The starting design is a 67-residue minibinder with three helices, modelled against ureidoglycolate hydrolase from Nitrobacteraceae.

Target sequence: MTPNHTASHTVAAESLSPAAFAAFGDVAERPIDVRRRYLPTSDDRTEDATTFSFWISSAARLGNLPLPITTLERHPFSAQTFIPLGSSQYLAIVCDAGPDGLPDVATLRCFIAGAHQSITFARNVWHHPMTVLGAAMEFAVAMGMTGRQDDDVFVDIAGDVRAVMPQSA

Starting binder sequence: MLTERERNRENALKAARSMLEMALEYARTDPDSGYALFTDREFVDFLAQFLPRLTYEELEEIVREAR

Predicted structure:
Amino acid sequence: MTPNHTASHTVAAESLSPAAFAAFGDVAERPIDVRRRYLPTSDDRTEDATTFSFWISSAARLGNLPLPITTLERHPFSAQTFIPLGSSQYLAIVCDAGPDGLPDVATLRCFIAGAHQSITFARNVWHHPMTVLGAAMEFAVAMGMTGRQDDDVFVDIAGDVRAVMPQSA
Amino acid sequence: MLTERERNRENALKAARSMLEMALEYARTDPDSGYALFTDREFVDFLAQFLPRLTYEELEEIVREAR
Repeated sequence: MTPNHTASHTVAAESLSPAAFAAFGDVAERPIDVRRRYLPTSDDRTEDATTFSFWISSAARLGNLPLPITTLERHPFSAQTFIPLGSSQYLAIVCDAGPDGLPDVATLRCFIAGAHQSITFARNVWHHPMTVLGAAMEFAVAMGMTGRQDDDVFVDIAGDVRAVMPQSA
Repeated sequence: MLTERERNRENALKAARSMLEMALEYARTDPDSGYALFTDREFVDFLAQFLPRLTYEELEEIVREAR
């Protein structure tokens, strides 16, 4: 009667803000009263990522909280920008790398973003595929690409890891 | 014949036009879109945040062309 004891971890979602997200990248909002604010993360790419690529994502994954976190990805050669093209909220889920370069799931953060907020994941930041809440929504996506098949790195996340609704303060 | 730098600039211009055209379509057809209240200047400043290698004049022209 020894089942697979799977370590479990939960991360409570929190509101996205530029300050809270700063270790992972940038947040861009409607630029009221600010002209020519450049966000340096959006242009961070290695010399190998010589092609600027832009695409419209297929309808992003619909999800709900609680959300199982079963895969994370990173882009070693470029930052990646997501610009929402609709009115739905979405989840930006990120974590630090551990000493072995793999995701340190104890450091997971889950941000609930509004459709008025675009984000850039900094280069090499572990993140979950974009997950939309409620109604389907597309994103414009921009990233430098190497032209090789190494622009994306994926890992599976073992155990019972999930993002959950915010707790009351 | 375009150099790599010139090709990337042309790709960035195409990306800016595509992003703006789609954002404007969503603003026109979905009153709850985050873009519904953007002024032309706000669109220029917004695009400049993601496309730092385009000039302000290029972004202004792109926004003007899309109207």

The binder's first helix lies across target strands bearing F52, F54, I56 and I83. The following loop and second helix meet the target loop around R30 and P31, and that helix also reaches target A28, T81 and S118. The third helix sits beside target R35 and R36. All structures and binding outcomes here are predicted by computation, not measured. Every swap is in the binder, and each candidate is compared with the current lead, initially the starting design.

What comes of R41M+L51A, given that binder R41 sits near the like-charged target R35 and binder L51 rests on target F52?

Predicted binding is weaker, and the starting design stays. The candidate has no reliable placement on the target. Trimming the leucine may cost more than easing the repulsion returns, but the two effects cannot be separated.

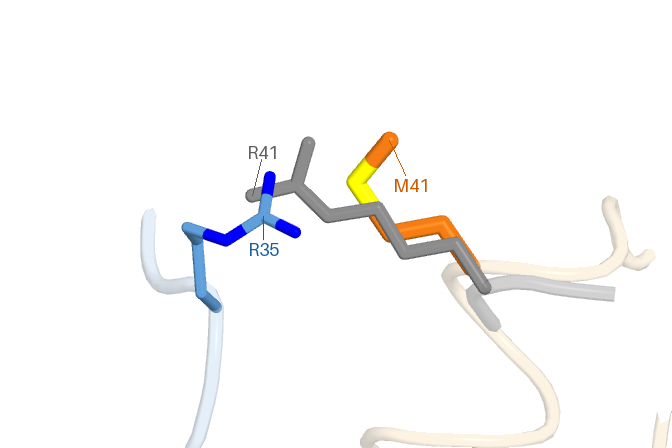
R41M is shown near target R35, with the old side chain gray, the new one orange and the target residue blue. Here and below, any dashes link polar atoms that lie close in one sampled model; the text follows the consensus of the predictions, so the two can differ.

What about L37G+R41E, where the backbone of binder L37 hydrogen-bonds to target R30 and binder R41 faces target R35?

Predicted affinity is higher, making this the current lead. G37 keeps the backbone bond, E41 forms a salt bridge with target R35, and binder Q49 gains a hydrogen bond to target R37. Turning repulsion into attraction is a plausible reason, though the glycine may also contribute.

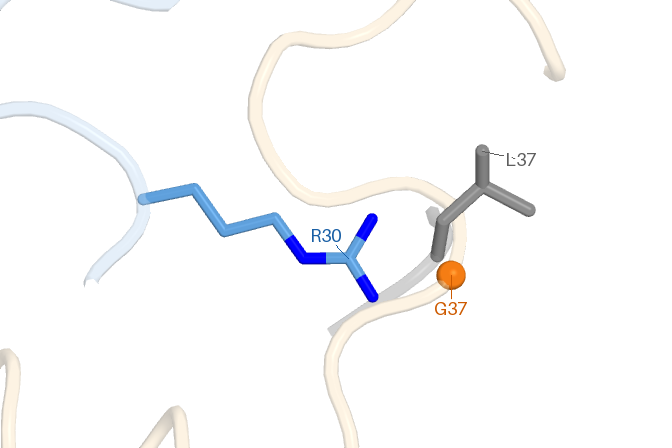
L37G is shown beside target R30.

Does E4K matter in the first helix, where binder E4 touches and hydrogen-bonds to target T50?

Predicted binding is essentially unchanged, and the swap is not kept. Lysine still touches T50 without the hydrogen bond, and the bond from binder Q49 to target R37 also goes. Neither bond seems decisive here.

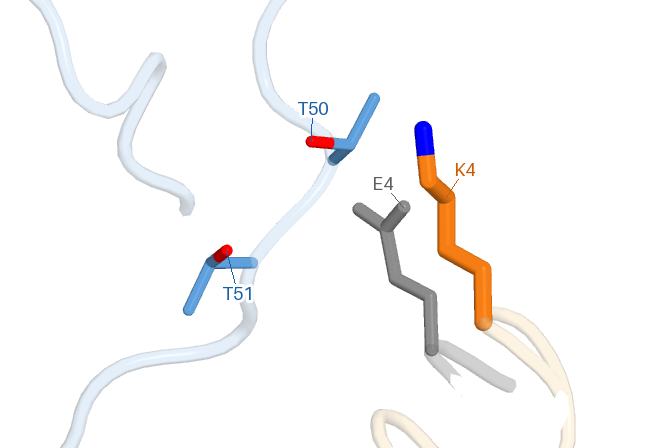
E4K appears with target T50 and T51.

How does N8Y fare, when binder N8 hydrogen-bonds to the backbone of target T50 and F52 and lies against T51 and F52?

The predicted effect is positive, and Y8 joins the current lead. The tyrosine rests on target F52, while the backbone bonds disappear and binder E4 leaves target T50. Contact between aromatic rings probably outweighs polar bonds that must compete with water.

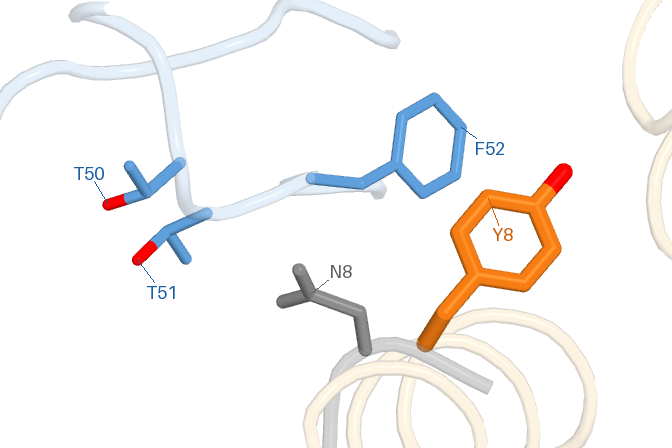
N8Y is drawn against target T50, T51 and F52.

What does F46I do in the second helix, where binder F46 contacts target P31 and I83?

Predicted binding is much weaker, so F46 stays. No dependable bound arrangement emerges. Isoleucine is hydrophobic too, which suggests that the site needs the reach or flat shape of the ring.

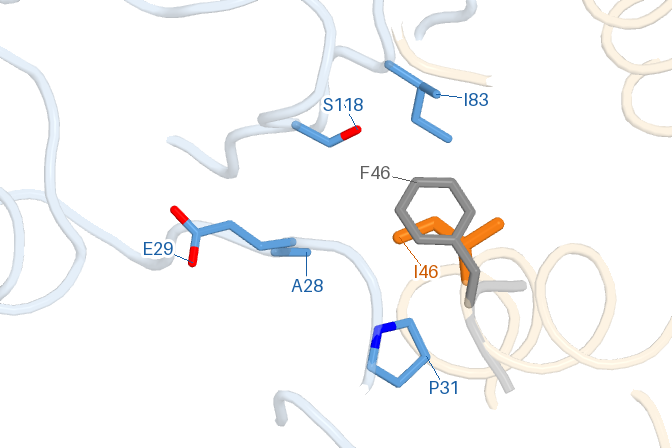
F46I is shown among target A28, P31, I83 and S118.

And N11L+F50N, where binder N11 grazes target F52 and binder F50 sits against target A28, T81, I83 and S118?

This candidate has far lower predicted affinity and is set aside. Its position on the target is uncertain. Putting a polar amide on a largely nonpolar patch is a likely cost, although N11L may share the blame.

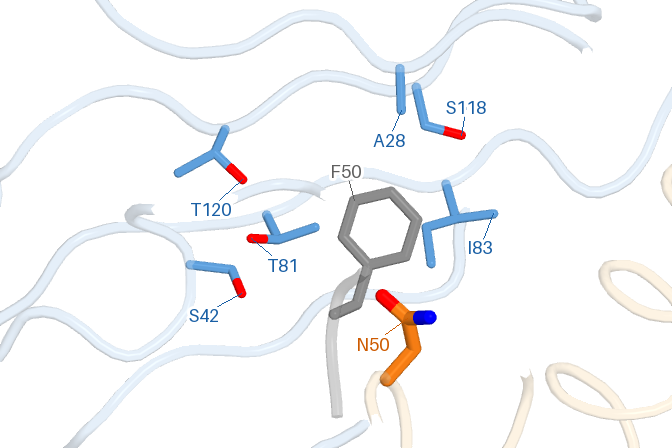
F50N appears with target residues including A28, T81, I83 and S118.

What follows from E42Y, given that binder E42 in the second helix lies against target R30 and P31 and forms a salt bridge with R30?

The predicted effect is strongly negative, and E42 remains. The complex cannot be modelled with confidence. Tyrosine removes the charge that pairs with the arginine and adds bulk, and either could hurt.

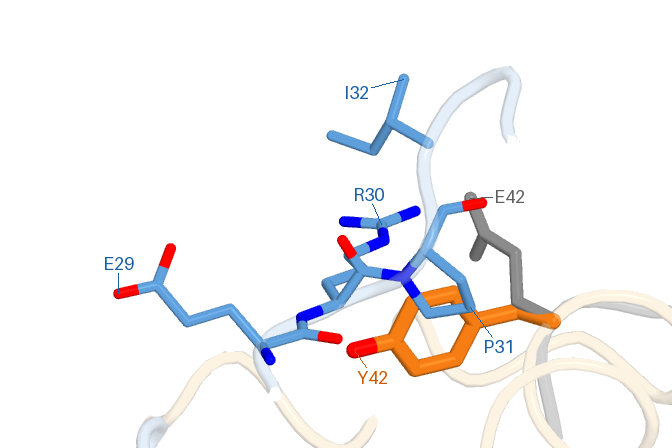
E42Y is laid onto the earlier design's pose beside target E29, R30, P31 and I32.

What if the swaps are E42D+Q49D, altering that same salt bridge along with binder Q49, which touches target L39 and bonds through its backbone to target S42?

Predicted affinity is much lower, and neither swap is kept. There is no trustworthy structure to inspect. Aspartate at 42 may be too short to reach target R30 well, or a new charge at 49 may sit poorly beside target L39.

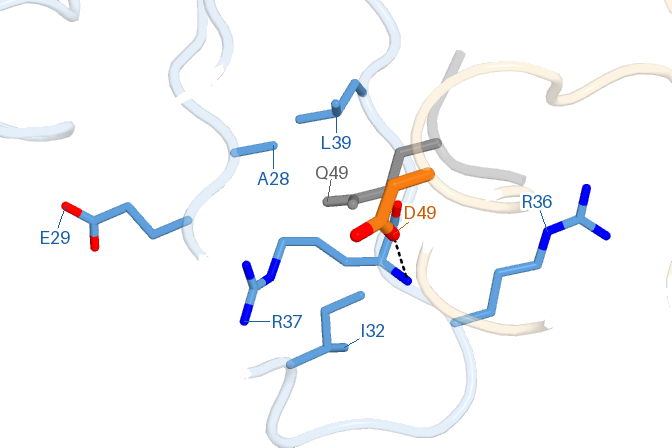
Q49D is shown near target residues including A28, E29, R37 and L39.

How does F38V+L51F+Y56F compare, when binder F38 covers target R30 and P31, binder L51 meets target F52 and F54, and binder Y56 hydrogen-bonds to target R35 and leans on R36?

Binding is predicted to be far weaker, leaving the current lead in place. The new contacts cannot be read reliably. A lost ring at 38, crowding at 51 and a missing hydroxyl at 56 are all possible causes.

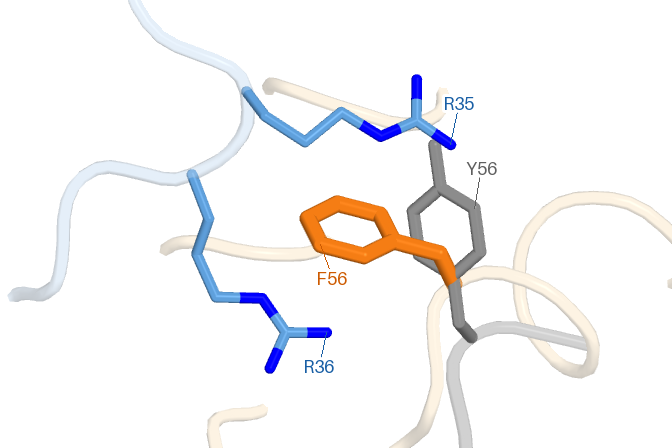
Y56F is drawn with target R35 and R36.

What happens with R53S, where the binder's loop residue R53 forms a salt bridge with target D43 but also lies near target R45?

The predicted effect is negative, so R53 is retained. Serine makes no lasting contact with the target, although binder E4, Y8 and N11 pick up contacts with target T50, R45 and F52, respectively. The salt bridge appears to be worth more than relief from the nearby positive charge.

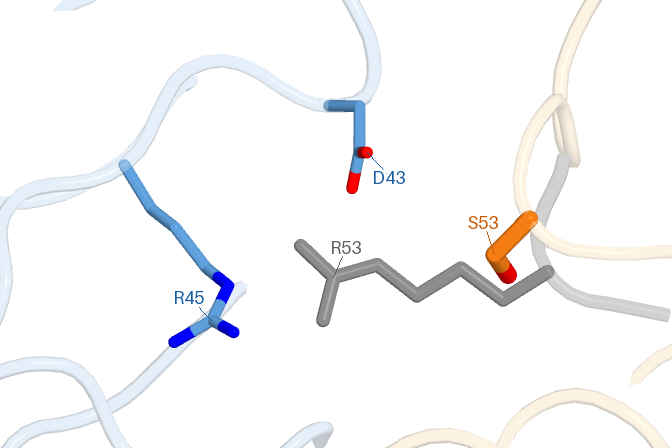
R53S appears beside target D43 and R45.

What does E42R bring, reversing the charge of the binder glutamate that pairs with target R30 and touches P31?

It gives much weaker predicted binding and is dropped. No convincing docked arrangement results. An arginine here would probably repel target R30, and the candidates altered at 42 are all consistent with a need for glutamate's charge and reach.

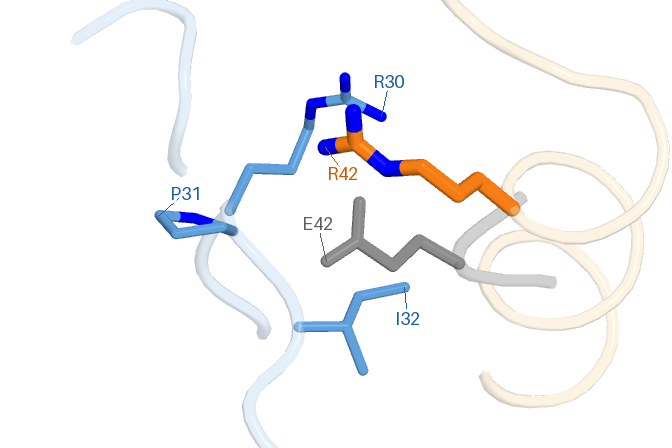
E42R is shown with target R30, P31 and I32.

Where does F38I+E42G+Y56F land, with binder F38 and E42 both against target R30 and P31, and binder Y56 against target R35 and R36?

Predicted affinity is far lower, and none of the swaps carries forward. The binding geometry is unresolved. Glycine at 42 gives up the salt bridge and tends to loosen a helix, which could be enough, but the other swaps are not tested alone.

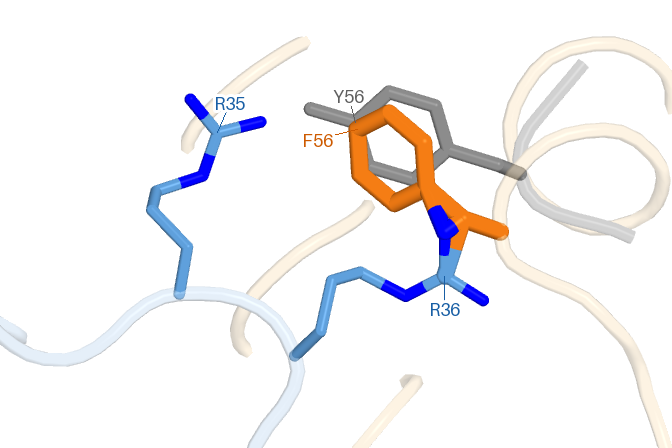
Y56F is pictured next to target R35 and R36.

Does G37K make a difference, given that binder G37 holds target R30 through a backbone hydrogen bond?

Predicted binding is weaker, and glycine stays. The backbone bond survives, so the contacts do not explain the result. The loop may prefer glycine's flexibility, or lysine's charge may be unwelcome near target R30.

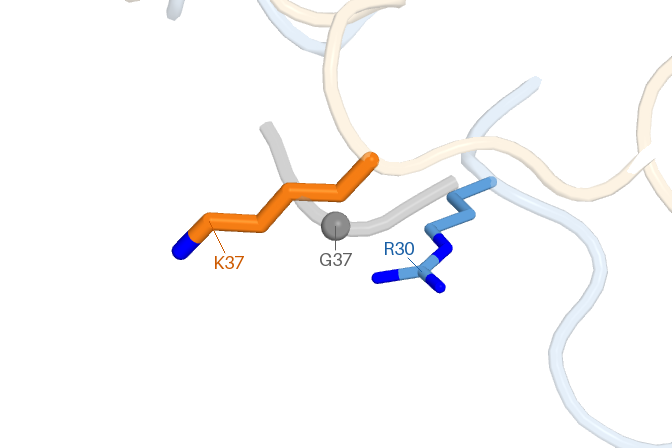
G37K is drawn beside target R30.

What about F50Y, which adds a hydroxyl to the binder ring lying on target A28, T81, I83 and S118?

The swap has a large negative predicted effect and is not adopted. The candidate cannot be placed with any certainty. As with the asparagine tried here, a polar group may be costly to bury, and tyrosine may also be too long for the space.

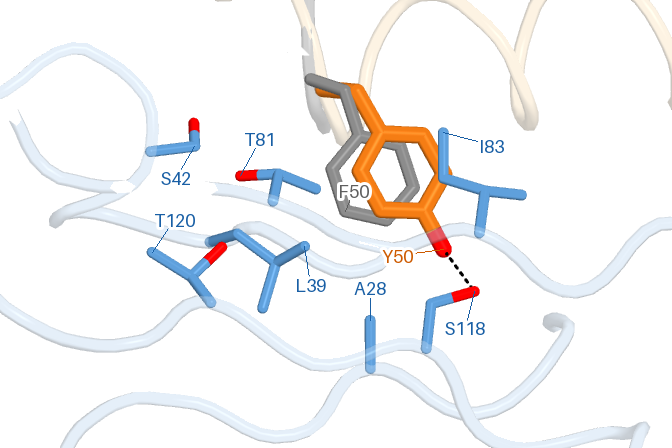
F50Y appears among target residues including A28, T81, I83 and S118.

How does Y26L play out near the end of the first helix, where binder Y26 rests on target L85 and G86?

Predicted binding is much stronger, and this candidate becomes the current lead. Leucine keeps both contacts, and binder Y35 now also touches target L85. A smaller nonpolar side chain may fit this target loop better and let the neighboring binder loop settle closer.

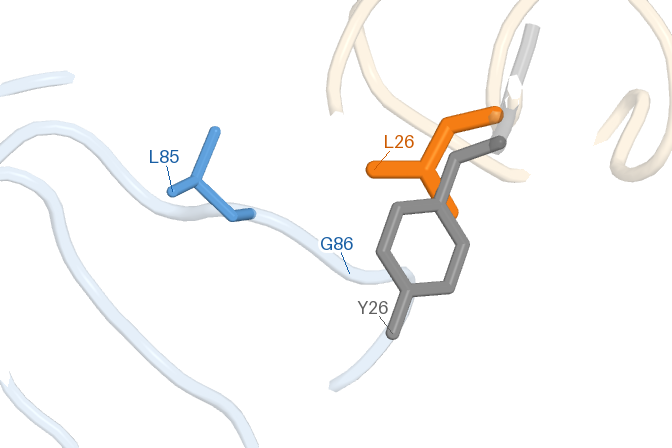
Y26L is shown against target L85 and G86.

What is the result of E4N+A12Q+F50I, when binder E4 has no stable contact, binder A12 just brushes target F52 and F54, and binder F50 covers target A28, T81, I83 and S118?

Predicted affinity is higher, and all three swaps enter the current lead. N4 skims target T50, Q12 lies on target F52, and I50 touches target I83 while its backbone bonds to target S42. Binder Y8 gains a hydrogen bond to target R45 and contact with R45 and T50. Binder N11 loses a bond to the backbone of target F52, and binder M19 and M22 part from target A140 and E138. No single swap can take the credit, but a smaller hydrophobic residue is evidently tolerated at 50 in this combination.

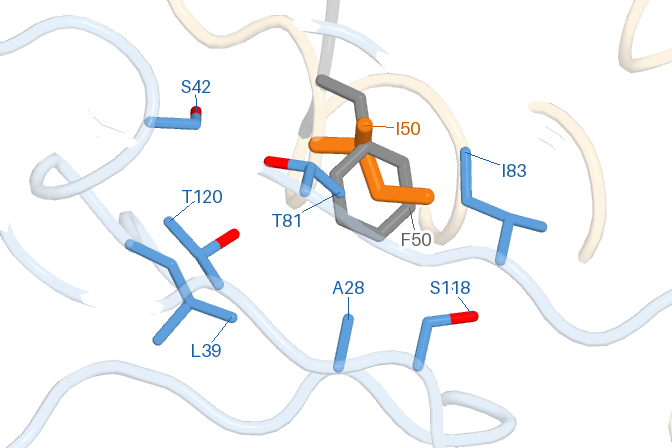
F50I is drawn with target residues including A28, S42, T81 and I83.

What does Y8E change, now that binder Y8 hydrogen-bonds to target R45 and touches target R45, T50, T51, F52 and G144?

Predicted affinity is lower, so tyrosine remains. Glutamate forms a salt bridge with target R45 and still touches F52, but the broader contact is gone. Elsewhere, binder D45 pairs with target R35, and binder M22 leaves target F54. The new charge pairs apparently do not make up for the surface the ring covers.

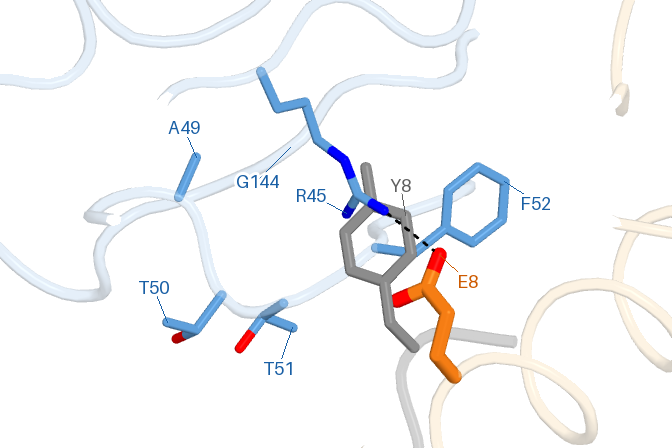
Y8E appears with target residues including R45, T50, T51 and F52.

And Y35I, in the binder loop where Y35 hydrogen-bonds to the backbone of target P84?

The predicted effect is strongly negative, and Y35 is kept. Isoleucine finds no lasting contact. Binder A16 now meets target F52 and binder M19 meets target W55 and I56, while binder Y8 loses target R45 and F52. These distant changes suggest that Y35 helps hold the first helix in register.

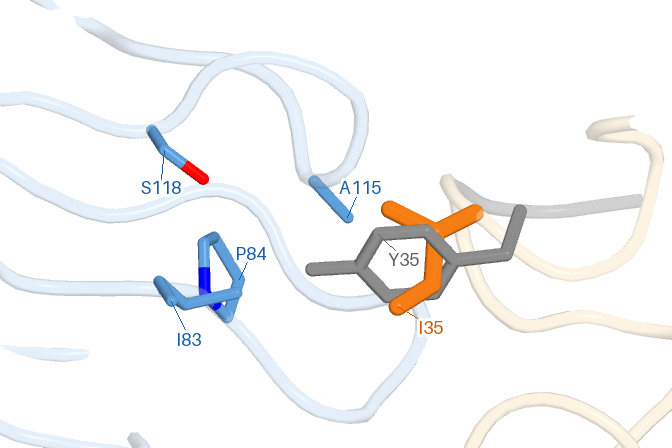
Y35I is shown near target I83, P84, A115 and S118.

Which design ranks highest overall?

It is the one carrying E4N+N8Y+A12Q+Y26L+L37G+R41E+F50I. Its predicted binding is much stronger than that of the starting design, and its interface is modelled with confidence.

Its sequence is: MLTNRERYRENQLKAARSMLEMALELARTDPDSGYAGFTDEEFVDFLAQILPRLTYEELEEIVREAR

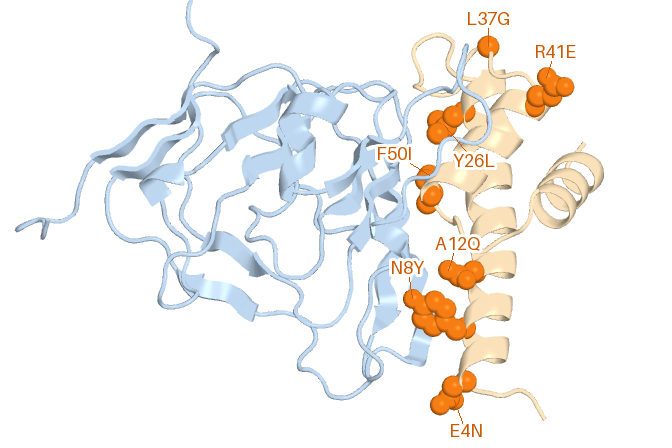
The whole final complex is shown with the target pale blue, the binder pale orange and the side chains that differ from the start as orange spheres.

What does this target want from a binder?

The predictions favor a mostly nonpolar face on the first helix, with A15, M19 and M22 spread over target F52, F54, I56 and I83. At its ends they favor tyrosine at binder position 8, against target R45 and F52, and leucine at 26, against target L85. In the following binder loop, they prefer tyrosine at 35 for its bond to the backbone of target P84, and glycine over lysine at 37.

On the second helix, the predictions favor phenylalanine at 46 and a nonpolar residue at 50, either isoleucine or phenylalanine. The target's arginine-rich loop suits acidic partners: glutamate at binder position 42 for target R30, and probably glutamate at 41, though that swap is never tested alone and its salt bridge is absent from the final model. Binder R53 supplies the opposite charge for target D43.

The predictions disfavor polar groups at binder position 50, replacing the rings at 8, 35 or 46 with the smaller side chains tried, and giving up E42 or R53. Binder F38, Q49, L51 and Y56 are changed only in combinations, all with weaker predicted binding, so keeping them is the cautious choice.